# Fitting an antibody to a LytTR-type domain

How can a binder enclose an exposed aromatic ring while also satisfying the polar and charged groups around it? That is the problem posed by this site on an HTH LytTR-type domain-containing protein from Bacillota, where a phenylalanine lies among an asparagine, a glutamate and several basic residues. Every structure and binding effect described here is a computational prediction, not a measurement.

Target sequence: MLHDGNYFQVAPEEIYYFEAVDNKVFLYLEKEVYETKRKLYELEQIFQGTDFFRASKSCIVNLAKVKSLSPAFNGRFEAFMRNGERVMISRQYVSALKEKLGL

Starting antibody Fv: VH: EVQLVESGGGLVQPGRSLRLSCTASGFTFSKYFMDWVRQAPGKGLEWVAEIGPKALGGHTEYAESVKGRFTISRDDSKSIVYLQMNSLRTEDTALYYCTRNGFDPSDDDDHGYFAVWGKGTTVTVSS VL: DIQMTQSPSSVSASVGDRVTITCRASQSVRNELNWYQQKPGKAPKLLIYKSSSLHSGVPSRFSGSGSGTDFTLTISSLQPEDFASYFCQQTVIVPPTFGGGTKVEME

Computed backbone of the complex, before any changes:
Amino acid sequence: MLHDGNYFQVAPEEIYYFEAVDNKVFLYLEKEVYETKRKLYELEQIFQGTDFFRASKSCIVNLAKVKSLSPAFNGRFEAFMRNGERVMISRQYVSALKEKLGL
Amino acid sequence: EVQLVESGGGLVQPGRSLRLSCTASGFTFSKYFMDWVRQAPGKGLEWVAEIGPKALGGHTEYAESVKGRFTISRDDSKSIVYLQMNSLRTEDTALYYCTRNGFDPSDDDDHGYFAVWGKGTTVTVSS
Amino acid sequence: DIQMTQSPSSVSASVGDRVTITCRASQSVRNELNWYQQKPGKAPKLLIYKSSSLHSGVPSRFSGSGSGTDFTLTISSLQPEDFASYFCQQTVIVPPTFGGGTKVEME
């Protein structure tokens, strides 16, 4: 069970993605947003070996919550999330994404 | 000095092929996405194709109007990007620009923009 | 595809005038909106990227604003070298699409 700064009720499988904004890290569920005190590098370590993937310097995406992936401009990928959100995967991480997914 | 020089344009009949070349200098060519953009006489700009660095997977994308007919490729040892144009149509008549995509490949800001352009090479497809 | 609609298609102006050009996207492009200048017989020249970031060497009289679907390029005091065509471009999705252009011409 993941606990994030304020609540122990957030299970990792409910999380769609993490995003860093102005030195704060937010976690996004299907419709809700919470703040965590964890840094992205700490979350990356905690979720090592899972479907959580570092999508950019500011984002970790849960690949289990991705409905589809499509090429975006400038060598990026866009993840269409199962809740209708769109998360950009920076071009620096696209090769690692393809390797992880066997593409 | 950063420079892009296109060549290979000319007058051809519909259904024929041409290969455009763009020779790059003054920057580390192998690290950049390269794009082709065309402009028909008196018209606006239309993106044609892009190719990414081999180190980032060799990504290619095409405009729907050219998909299956045009092929973008690169030779990093010569710092050249190519556009092979097959089954040419009159609608392909345009000035073809080579452009360098993005600002700094070491920067994690990876939004697209075309900061460096060549002078273009003219392709005329006419019966 | 994302359609980019520029207005006006042309504007007549005098040196010293403030000129405002708008660009509307058919769906959100967030802040991934670029502006280019093109003079007759020349390749386009990048002015602004990411909606409001001024490219190196571009005079500060040029400014960009907006996010989502509505964007503006402003020339605060038109100079003789600014008579040209201006194009917006989105770069979120393939194909990256350009606006139809706005010609700024001498009154």
């Amino acid at each position: 069970m993941l606990h994030d700064g304020n609540y122990f009720q957030v299970a990792p499988e409910e999380i769609y993605y993490f995003e860093a904004v102005d030195n704060k890290v937010f976690l996004y569920l299907e419709k809700e947003v919470y703040e965590t005190k964890r840094k992205l590098y700490e979350l990356e370590q905690i979720f090592q070996g899972t479907d959580f993937f570092r999508a950019s310097k500011s984002c970790i995406v849960n690949l289990a919550k991705v409905k589809s992936l499509s090429p975006a401009f400038n060598g990026r990928f866009e993840a269409f999330m199962r809740n209708g959100e769109r998360v950009m995967i920076s071009r620096q991480y696209v090769s690692a994404l393809k390797e992880k997914l066997g593409l | 000095e950063v420079q892009l020089v296109e060549s290979g344009g000319g007058l051809v009949q519909p259904g024929r092929s041409l290969r455009l070349s763009c020779t790059a200098s003054g920057f580390t060519f192998s690290k950049y996405f390269m794009d082709w953009v065309r402009q028909a006489p008196g018209k606006g700009l239309e993106w044609v194709a892009e190719i990414g660095p081999k180190a980032l997977g060799g990504h290619t994308e095409y405009a729907e109007s050219v998909k299956g007919r045009f092929t973008i490729s690169r030779d990093d040892s010569k710092s050249i990007v190519y556009l092979q144009m097959n089954s040419l149509r009159t609608e392909d008549t345009a000035l073809y620009y080579c452009t360098r995509n993005g600002f700094d490949p070491s920067d994690d800001d990876d939004h697209g923009y075309f900061a460096v352009w060549g002078k273009g090479t003219t392709v005329t497809v006419s019966s | 595809d994302i359609q980019m609609t520029q207005s006006p298609s042309s504007v007549s102006a005098s040196v010293g005038d403030r000129v405002t050009i708008t660009c509307r996207a058919s769906q959100s492009v967030r802040n991934e909106l670029n502006w280019y200048q093109q003079k007759p017989g020349k390749a386009p020249k990048l002015l602004i990227y990411k909606s409001s970031s001024l490219h190196s060497g571009v005079p500060s009289r040029f400014s960009g604003s907006g996010s989502g679907t509505d964007f503006t390029l402003t020339i605060s005091s038109l100079q003789p070298e600014d008579f040209a065509s201006y194009f917006c471009q989105q770069t979120v999705i393939v194909p990256p699409t350009f606006g139809g252009g706005t010609k700024v011409e001498m009154e």

The prefixes H: and L: mark the antibody's heavy and light chains, and numbered residues without a prefix belong to the target. Numbering is sequential along each chain. Each mutant is compared with the working design, the best so far. Mutations come in pairs, so an outcome belongs to both together.

## The pocket around Phe73 and Asn74

The first mutant combines H:Asp107 to Ser in CDR-H3 with L:Thr91 to Leu in CDR-L3. The aspartate only grazes target Gln92, while the threonine rests against Phe73 and hydrogen-bonds to Arg76 through its backbone. Introducing the pair decreases predicted affinity. The serine has no stable contact, and the leucine keeps both of the threonine's, so the contacts offer little explanation.

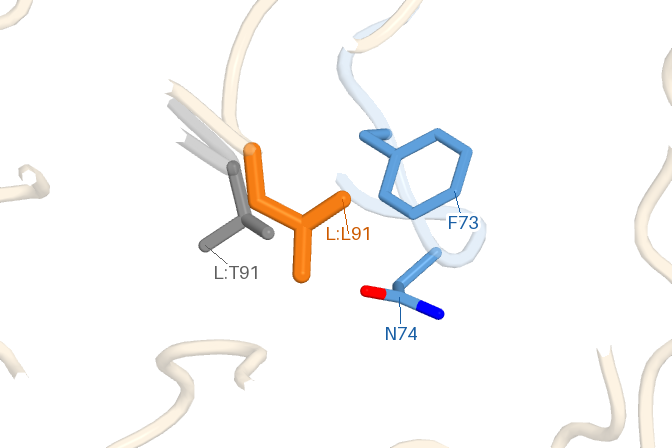
L:Thr91 to Leu beside target Phe73 and Asn74, with the old side chain gray, the new one orange and target residues blue. Throughout, dashed lines are the polar contacts of just the one model drawn; the text counts only contacts that most of the models share.

Next come H:Phe33 to Thr in CDR-H1 and L:Pro96 to Ser in CDR-L3. The phenylalanine lies against Asn74, Gly75 and Arg91, and the proline against Phe73. The modelled complex binds more tightly, and this mutant becomes the working design. H:Thr33 hydrogen-bonds to Asn74, which loses its bond to H:Asn101. L:Ser96 still meets Phe73, and L:Val94 now reaches Ala72. A small hydroxyl side chain plausibly suits the polar surroundings of Asn74 better than a ring.

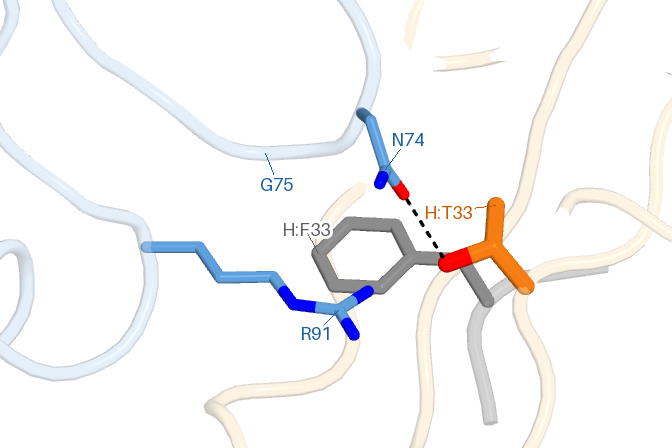
H:Phe33 to Thr with target Asn74, Gly75 and Arg91.

H:Thr33 to Ile replaces that partner of Asn74, while L:Thr91 to Tyr changes a neighbor of Phe73 and Arg76. Once both are in the sequence, predicted affinity is far lower. The complex cannot be modelled reliably, so the new contacts are unknown. A missing hydroxyl at H:33 and crowding near Phe73 are possible causes.

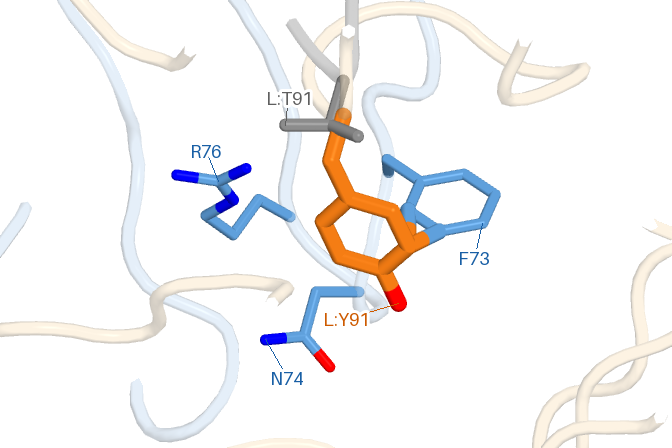
L:Thr91 to Tyr with target Phe73, Asn74 and Arg76.

## The charged rim and the pocket walls

H:Thr33 to Asp again changes the side chain bonded to Asn74, this time alongside L:Glu32 to Ala in CDR-L1, where the glutamate forms a salt bridge with Arg76. With these mutations, the binder is expected to bind less tightly. H:Asp33 keeps the Asn74 bond and pairs with Arg91, but the alanine loses Arg76. Nearby contacts shift, and H:Leu56 leaves Arg91. The new salt bridge apparently does not make up for these losses.

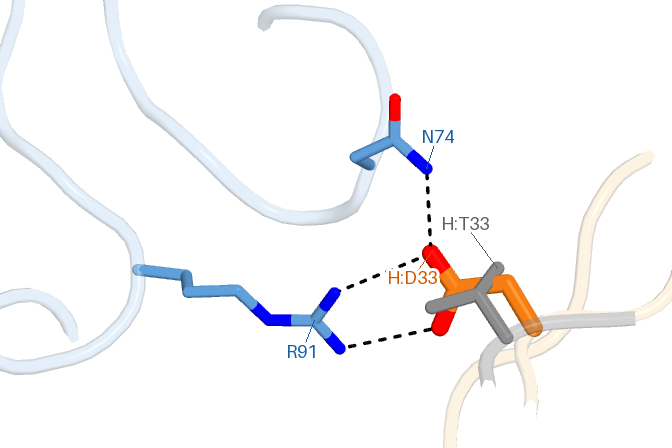
H:Thr33 to Asp with target Asn74 and Arg91.

H:Asp110 to Ala in CDR-H3 comes with L:Ser28 to Asn in CDR-L1. The aspartate touches Arg76 and Arg91, bonds to the Arg91 backbone, and holds Asn74 through its own backbone. The serine has no lasting contact. Swapped into the working design, the pair impairs predicted binding. The alanine still meets Asn74 and Arg91 but loses Arg76 and the bond to Arg91, while the asparagine adds no contact. Removing a carboxylate from among arginines is the likelier cost.

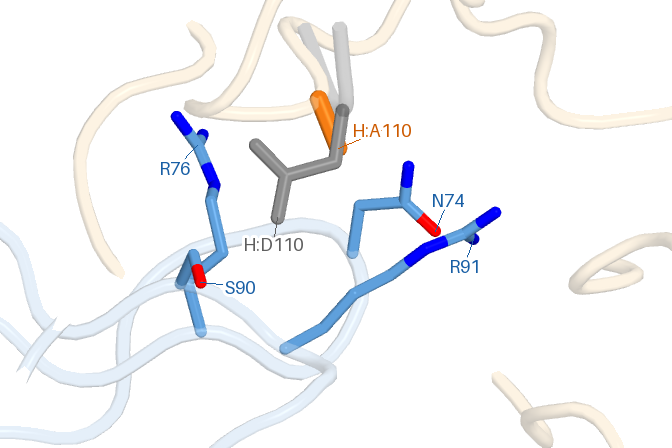
H:Asp110 to Ala with target Asn74, Arg76, Ser90 and Arg91.

H:Asp35 to Pro alters a CDR-H1 residue that just brushes Phe73, and L:Glu32 to Ile replaces the partner of Arg76. The pair is instructive because it severely impairs predicted binding. Neither new residue engages the target, H:Asp110 loses its packing against Arg91, and the salt bridge from L:Arg30 to Glu78 disappears. Proline, which lacks a backbone NH, may compound the lost charge pairing by disturbing the local fold.

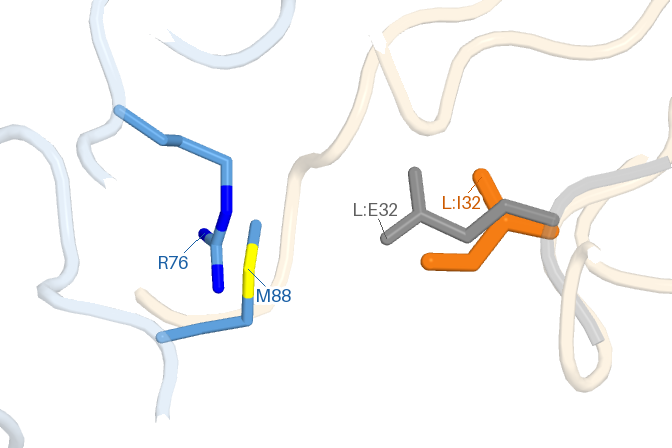
L:Glu32 to Ile with target Arg76 and Met88.

H:Glu50 to Phe in CDR-H2 and L:Ser96 to Leu both change residues lying against Phe73, and the glutamate also bonds to the Asn74 backbone. Introducing them sharply decreases predicted affinity. No dependable binding geometry emerges. Phenylalanine cannot make the glutamate's hydrogen bond, and the larger side chains may leave too little room for the target's ring.

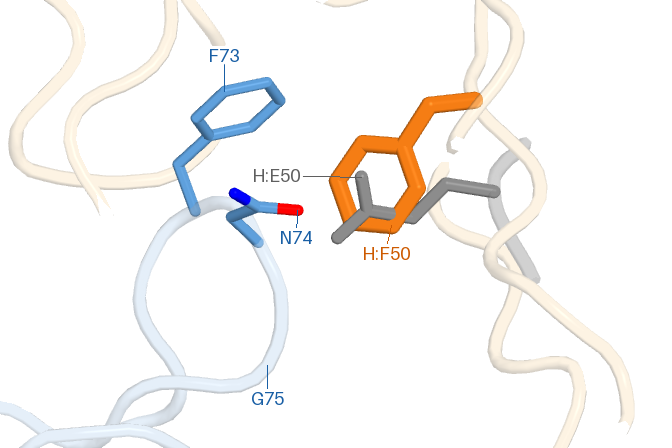
H:Glu50 to Phe with target Phe73, Asn74 and Gly75.

## The light chain along Glu78 and Met88

L:Arg30 to His and L:Glu32 to Trp replace CDR-L1 residues that form salt bridges with Glu78 and Arg76, respectively. The resulting complex is computed to bind less tightly than the working design. The histidine finds no stable partner, and the tryptophan leans against Arg76. Aromatic packing seems a poor substitute for complementary charges here.

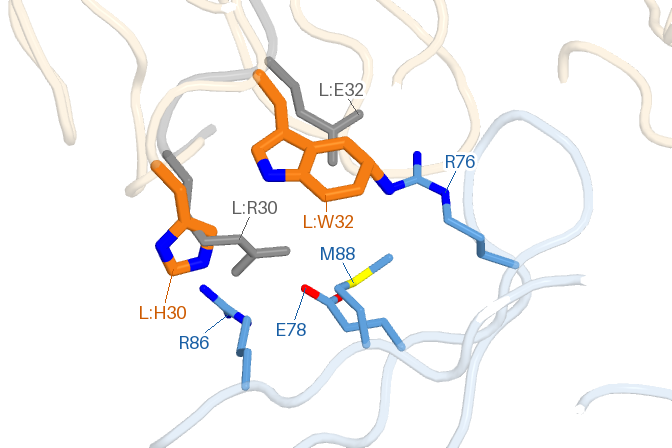
L:Glu32 to Trp and L:Arg30 to His with target Arg76, Glu78, Arg86 and Met88.

H:Ser106 to Asp changes a CDR-H3 residue with no regular target contact, and L:Val92 to Tyr changes a CDR-L3 residue bonded to Phe73 backbone to backbone. Once both are present, predicted affinity is higher, and both are carried forward. The tyrosine keeps the backbone bond, lies along Glu78 and Met88, and hydrogen-bonds to Glu78. L:Arg30 switches from Glu78 to the Arg86 backbone, and the H:Leu56 backbone bonds to Ser95. Since H:Asp106 makes no steady contact, the tyrosine's ring and hydroxyl offer the more direct explanation.

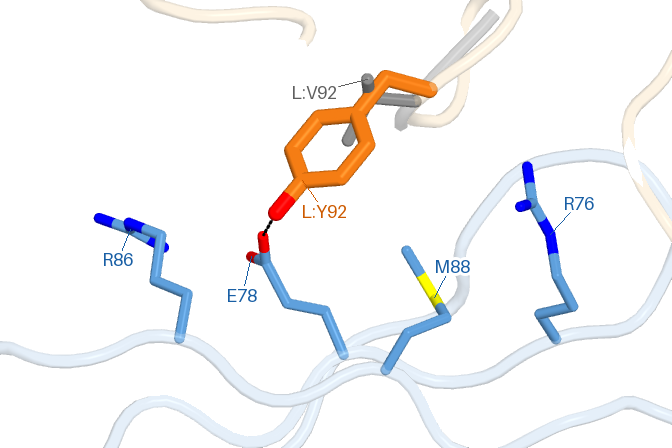
L:Val92 to Tyr with target Arg76, Glu78, Arg86 and Met88.

H:Phe103 to Ser removes a CDR-H3 ring resting on Arg91, and L:Ile93 to Gly removes a CDR-L3 side chain that skims Ala72, Phe73 and Glu78. In this form the binder is expected to bind more tightly, and it becomes the working design. The serine only grazes Arg91 and the glycine Phe73, while L:Val94 gains contact with Pro71. The contacts explain little, although glycine may let the loop settle more comfortably.

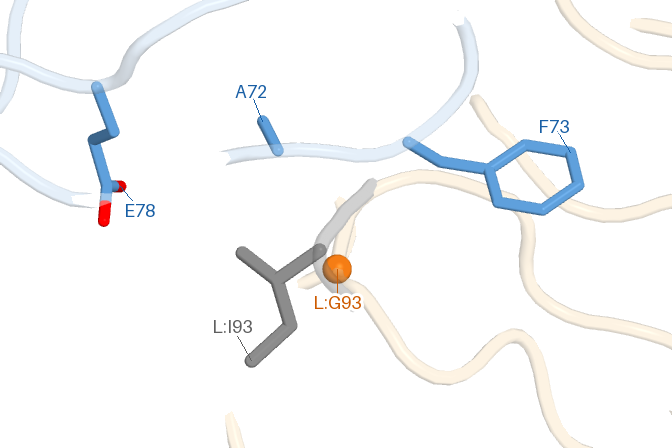
L:Ile93 to Gly with target Ala72, Phe73 and Glu78.

## From the central pocket to Arg91

H:Asp35 to Tyr and L:Thr91 to Tyr both lie near Phe73, which the aspartate brushes and the threonine presses against while its backbone holds Arg76. Placed in the working design, they impair predicted binding. Both rings meet Phe73, the Arg76 bond survives, and H:Tyr35 bonds to Asn74. However, H:Trp47 and H:Glu50 lose Phe73, and H:Asp108 loses its salt bridge with Lys57. The rings appear to gain their contacts by displacing existing ones.

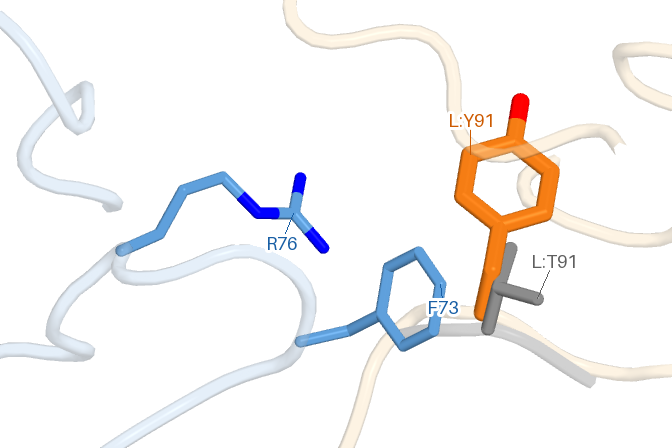
L:Thr91 to Tyr with target Phe73 and Arg76.

H:Asp35 to Gly, at the fringe of Phe73, accompanies H:Asp110 to Ser. By now H:Asp110 touches Arg76, hydrogen-bonds with Asn74, Ser90 and the Arg91 backbone, and forms a salt bridge with Arg91. This pair merits a look because it impairs modelled binding. Neither replacement stays in contact with the target, and the Lys57 salt bridge goes, although H:Asn101 regains Asn74. Loss of the network around H:110 probably matters most.

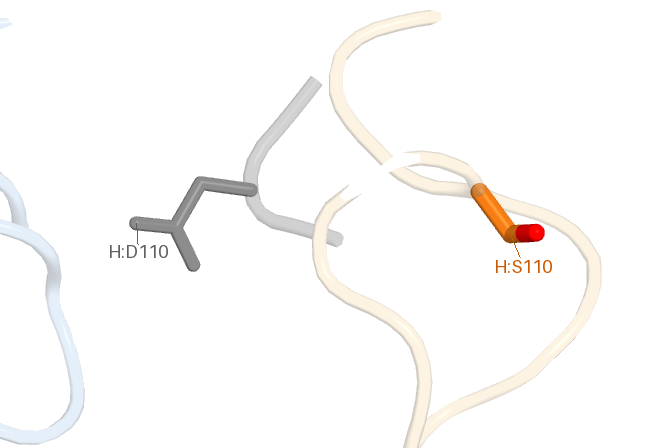
H:Asp110 to Ser, with the old binder laid onto the new pose and no target residue close enough to draw.

H:Asp110 to Lys reverses the charge in that same network, while L:Gly93 to Ile restores the original side chain where glycine grazes Phe73. Introducing both greatly decreases predicted affinity. The lysine makes no lasting contact, the isoleucine skims its former neighbors, and H:Asp108 leaves Lys57. Repulsion from Arg76 and Arg91 is a likely contributor.

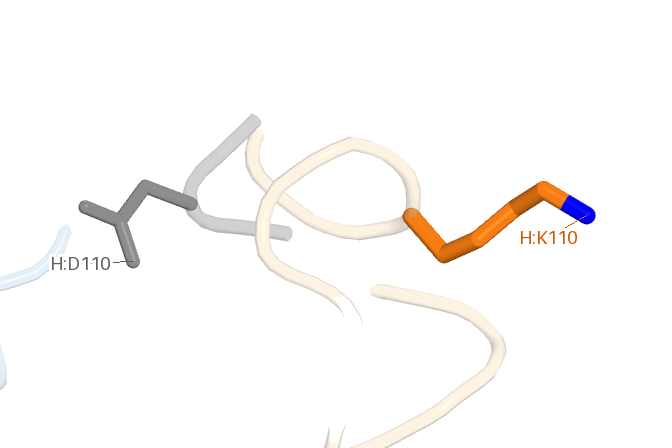
H:Asp110 to Lys, with the old binder overlaid on the new pose and no target residue near enough to show.

H:Asp110 to Trp changes that partner of Arg91 again, now with H:His59 to Tyr in CDR-H2. The histidine sits against Asn74 and Gly75 and bonds to the Gly75 backbone. The modelled complex binds about as tightly as the working design, which is retained. The tryptophan covers Asn74 and Arg91, and the tyrosine bonds to Arg91 and the Asn74 backbone. H:Asn101 also takes over from H:Thr33 at Asn74. These contacts may offset the missing carboxylate.

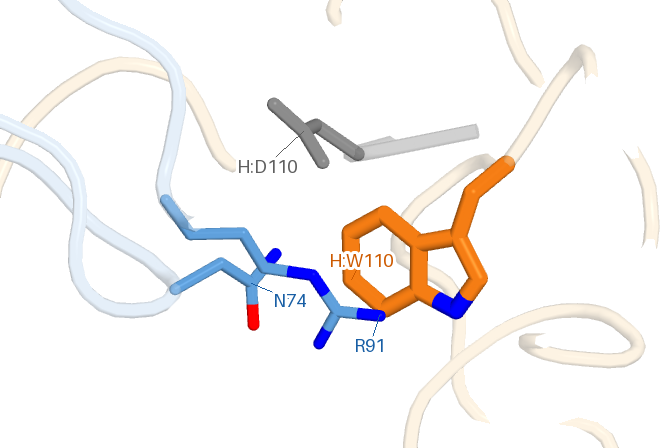
H:Asp110 to Trp with target Asn74 and Arg91, the old binder laid onto the new pose.

## Across the site, from Arg86 to Lys57

H:Thr33 to Ile and L:Arg30 to Tyr replace residues that hydrogen-bond to Asn74 and the Arg86 backbone, respectively. Once they are in place, computed affinity is far lower. The isoleucine touches Asn74 and Arg91 without bonding, and the tyrosine scarcely reaches Arg86. CDR-H3 also rearranges its contacts, giving up Lys57. Isoleucine is branched like threonine but has no hydroxyl, which suggests that polarity matters at H:33.

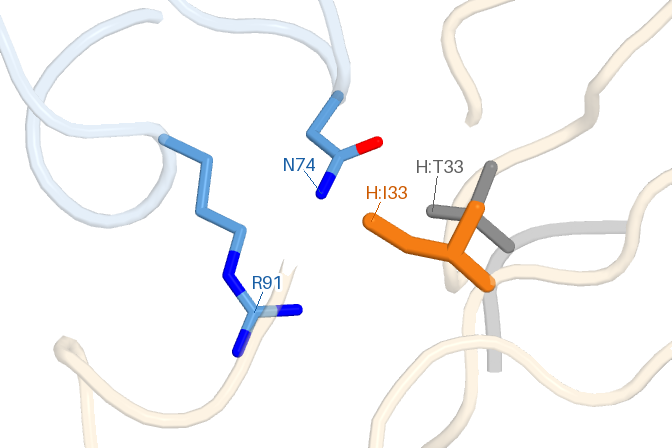
H:Thr33 to Ile with target Asn74 and Arg91.

H:Phe114 to Val shortens a CDR-H3 side chain lying against Phe73, and L:Tyr92 to Arg replaces the ring along Glu78 and Met88. With both, the binder is expected to bind less tightly. The arginine keeps the Phe73 backbone bond, touches Met88 and forms a salt bridge with Glu78, but the valine falls short of Phe73. A gap beside the target's ring may outweigh the new charge pair.

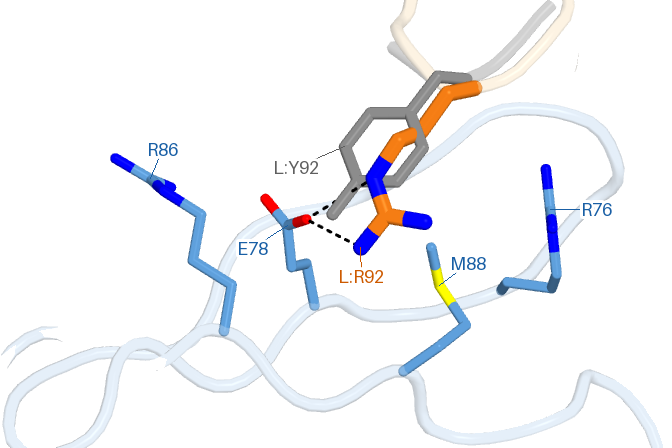
L:Tyr92 to Arg with target Arg76, Glu78, Arg86 and Met88.

H:Leu56 to Arg changes a CDR-H2 residue resting on Arg91 and Gln92, and H:Asp108 to Ile changes the CDR-H3 partner of Lys57. Swapped into the working design, they severely impair predicted binding. The new arginine brings positive charge close to Arg91, and the isoleucine touches Lys57 without balancing its charge. Both probably worsen the electrostatic match to this basic surface.

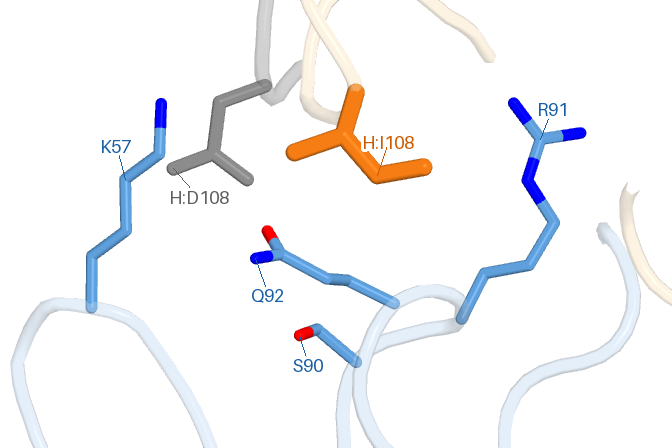
H:Asp108 to Ile with target Lys57, Ser90, Arg91 and Gln92.

## The interface as a whole

The best design of the series carries H:Phe33 to Thr, H:Phe103 to Ser, H:Ser106 to Asp, L:Val92 to Tyr, L:Ile93 to Gly and L:Pro96 to Ser. It is predicted to bind far better than the start, with a confidently modelled interface.

Final sequence: VH: EVQLVESGGGLVQPGRSLRLSCTASGFTFSKYTMDWVRQAPGKGLEWVAEIGPKALGGHTEYAESVKGRFTISRDDSKSIVYLQMNSLRTEDTALYYCTRNGSDPDDDDDHGYFAVWGKGTTVTVSS VL: DIQMTQSPSSVSASVGDRVTITCRASQSVRNELNWYQQKPGKAPKLLIYKSSSLHSGVPSRFSGSGSGTDFTLTISSLQPEDFASYFCQQTYGVPSTFGGGTKVEME

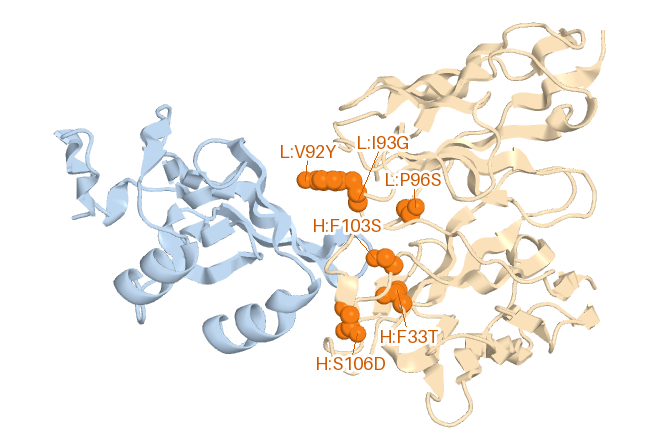
The whole final complex, with the target pale blue, the binder pale orange and side chains that differ from the start as orange spheres.

The predictions favor a pocket for target Phe73 lined by aromatic H:Trp47 and H:Phe114, by H:Glu50, and by small side chains at L:91 and L:96. Beside it, they favor hydrogen-bonding partners for Asn74 and Gly75, supplied by H:Thr33, H:Glu50 and H:His59. Along the light-chain edge, the preferred combination is L:Tyr92 against Glu78 and Met88, glycine at L:93, and L:Arg30 at the Arg86 backbone.

The basic rim is best matched in these models by acids: L:Glu32 for Arg76, H:Asp108 for Lys57 and H:Asp110 for Arg91, although tryptophan at H:110 is tolerated alongside H:Tyr59. Bearing in mind that no mutation is tested alone, the predictions argue against crowding or hollowing out the Phe73 pocket, putting a hydrophobic side chain at H:33, stripping the rim of its acidic partners, or bringing positive charge near Arg91.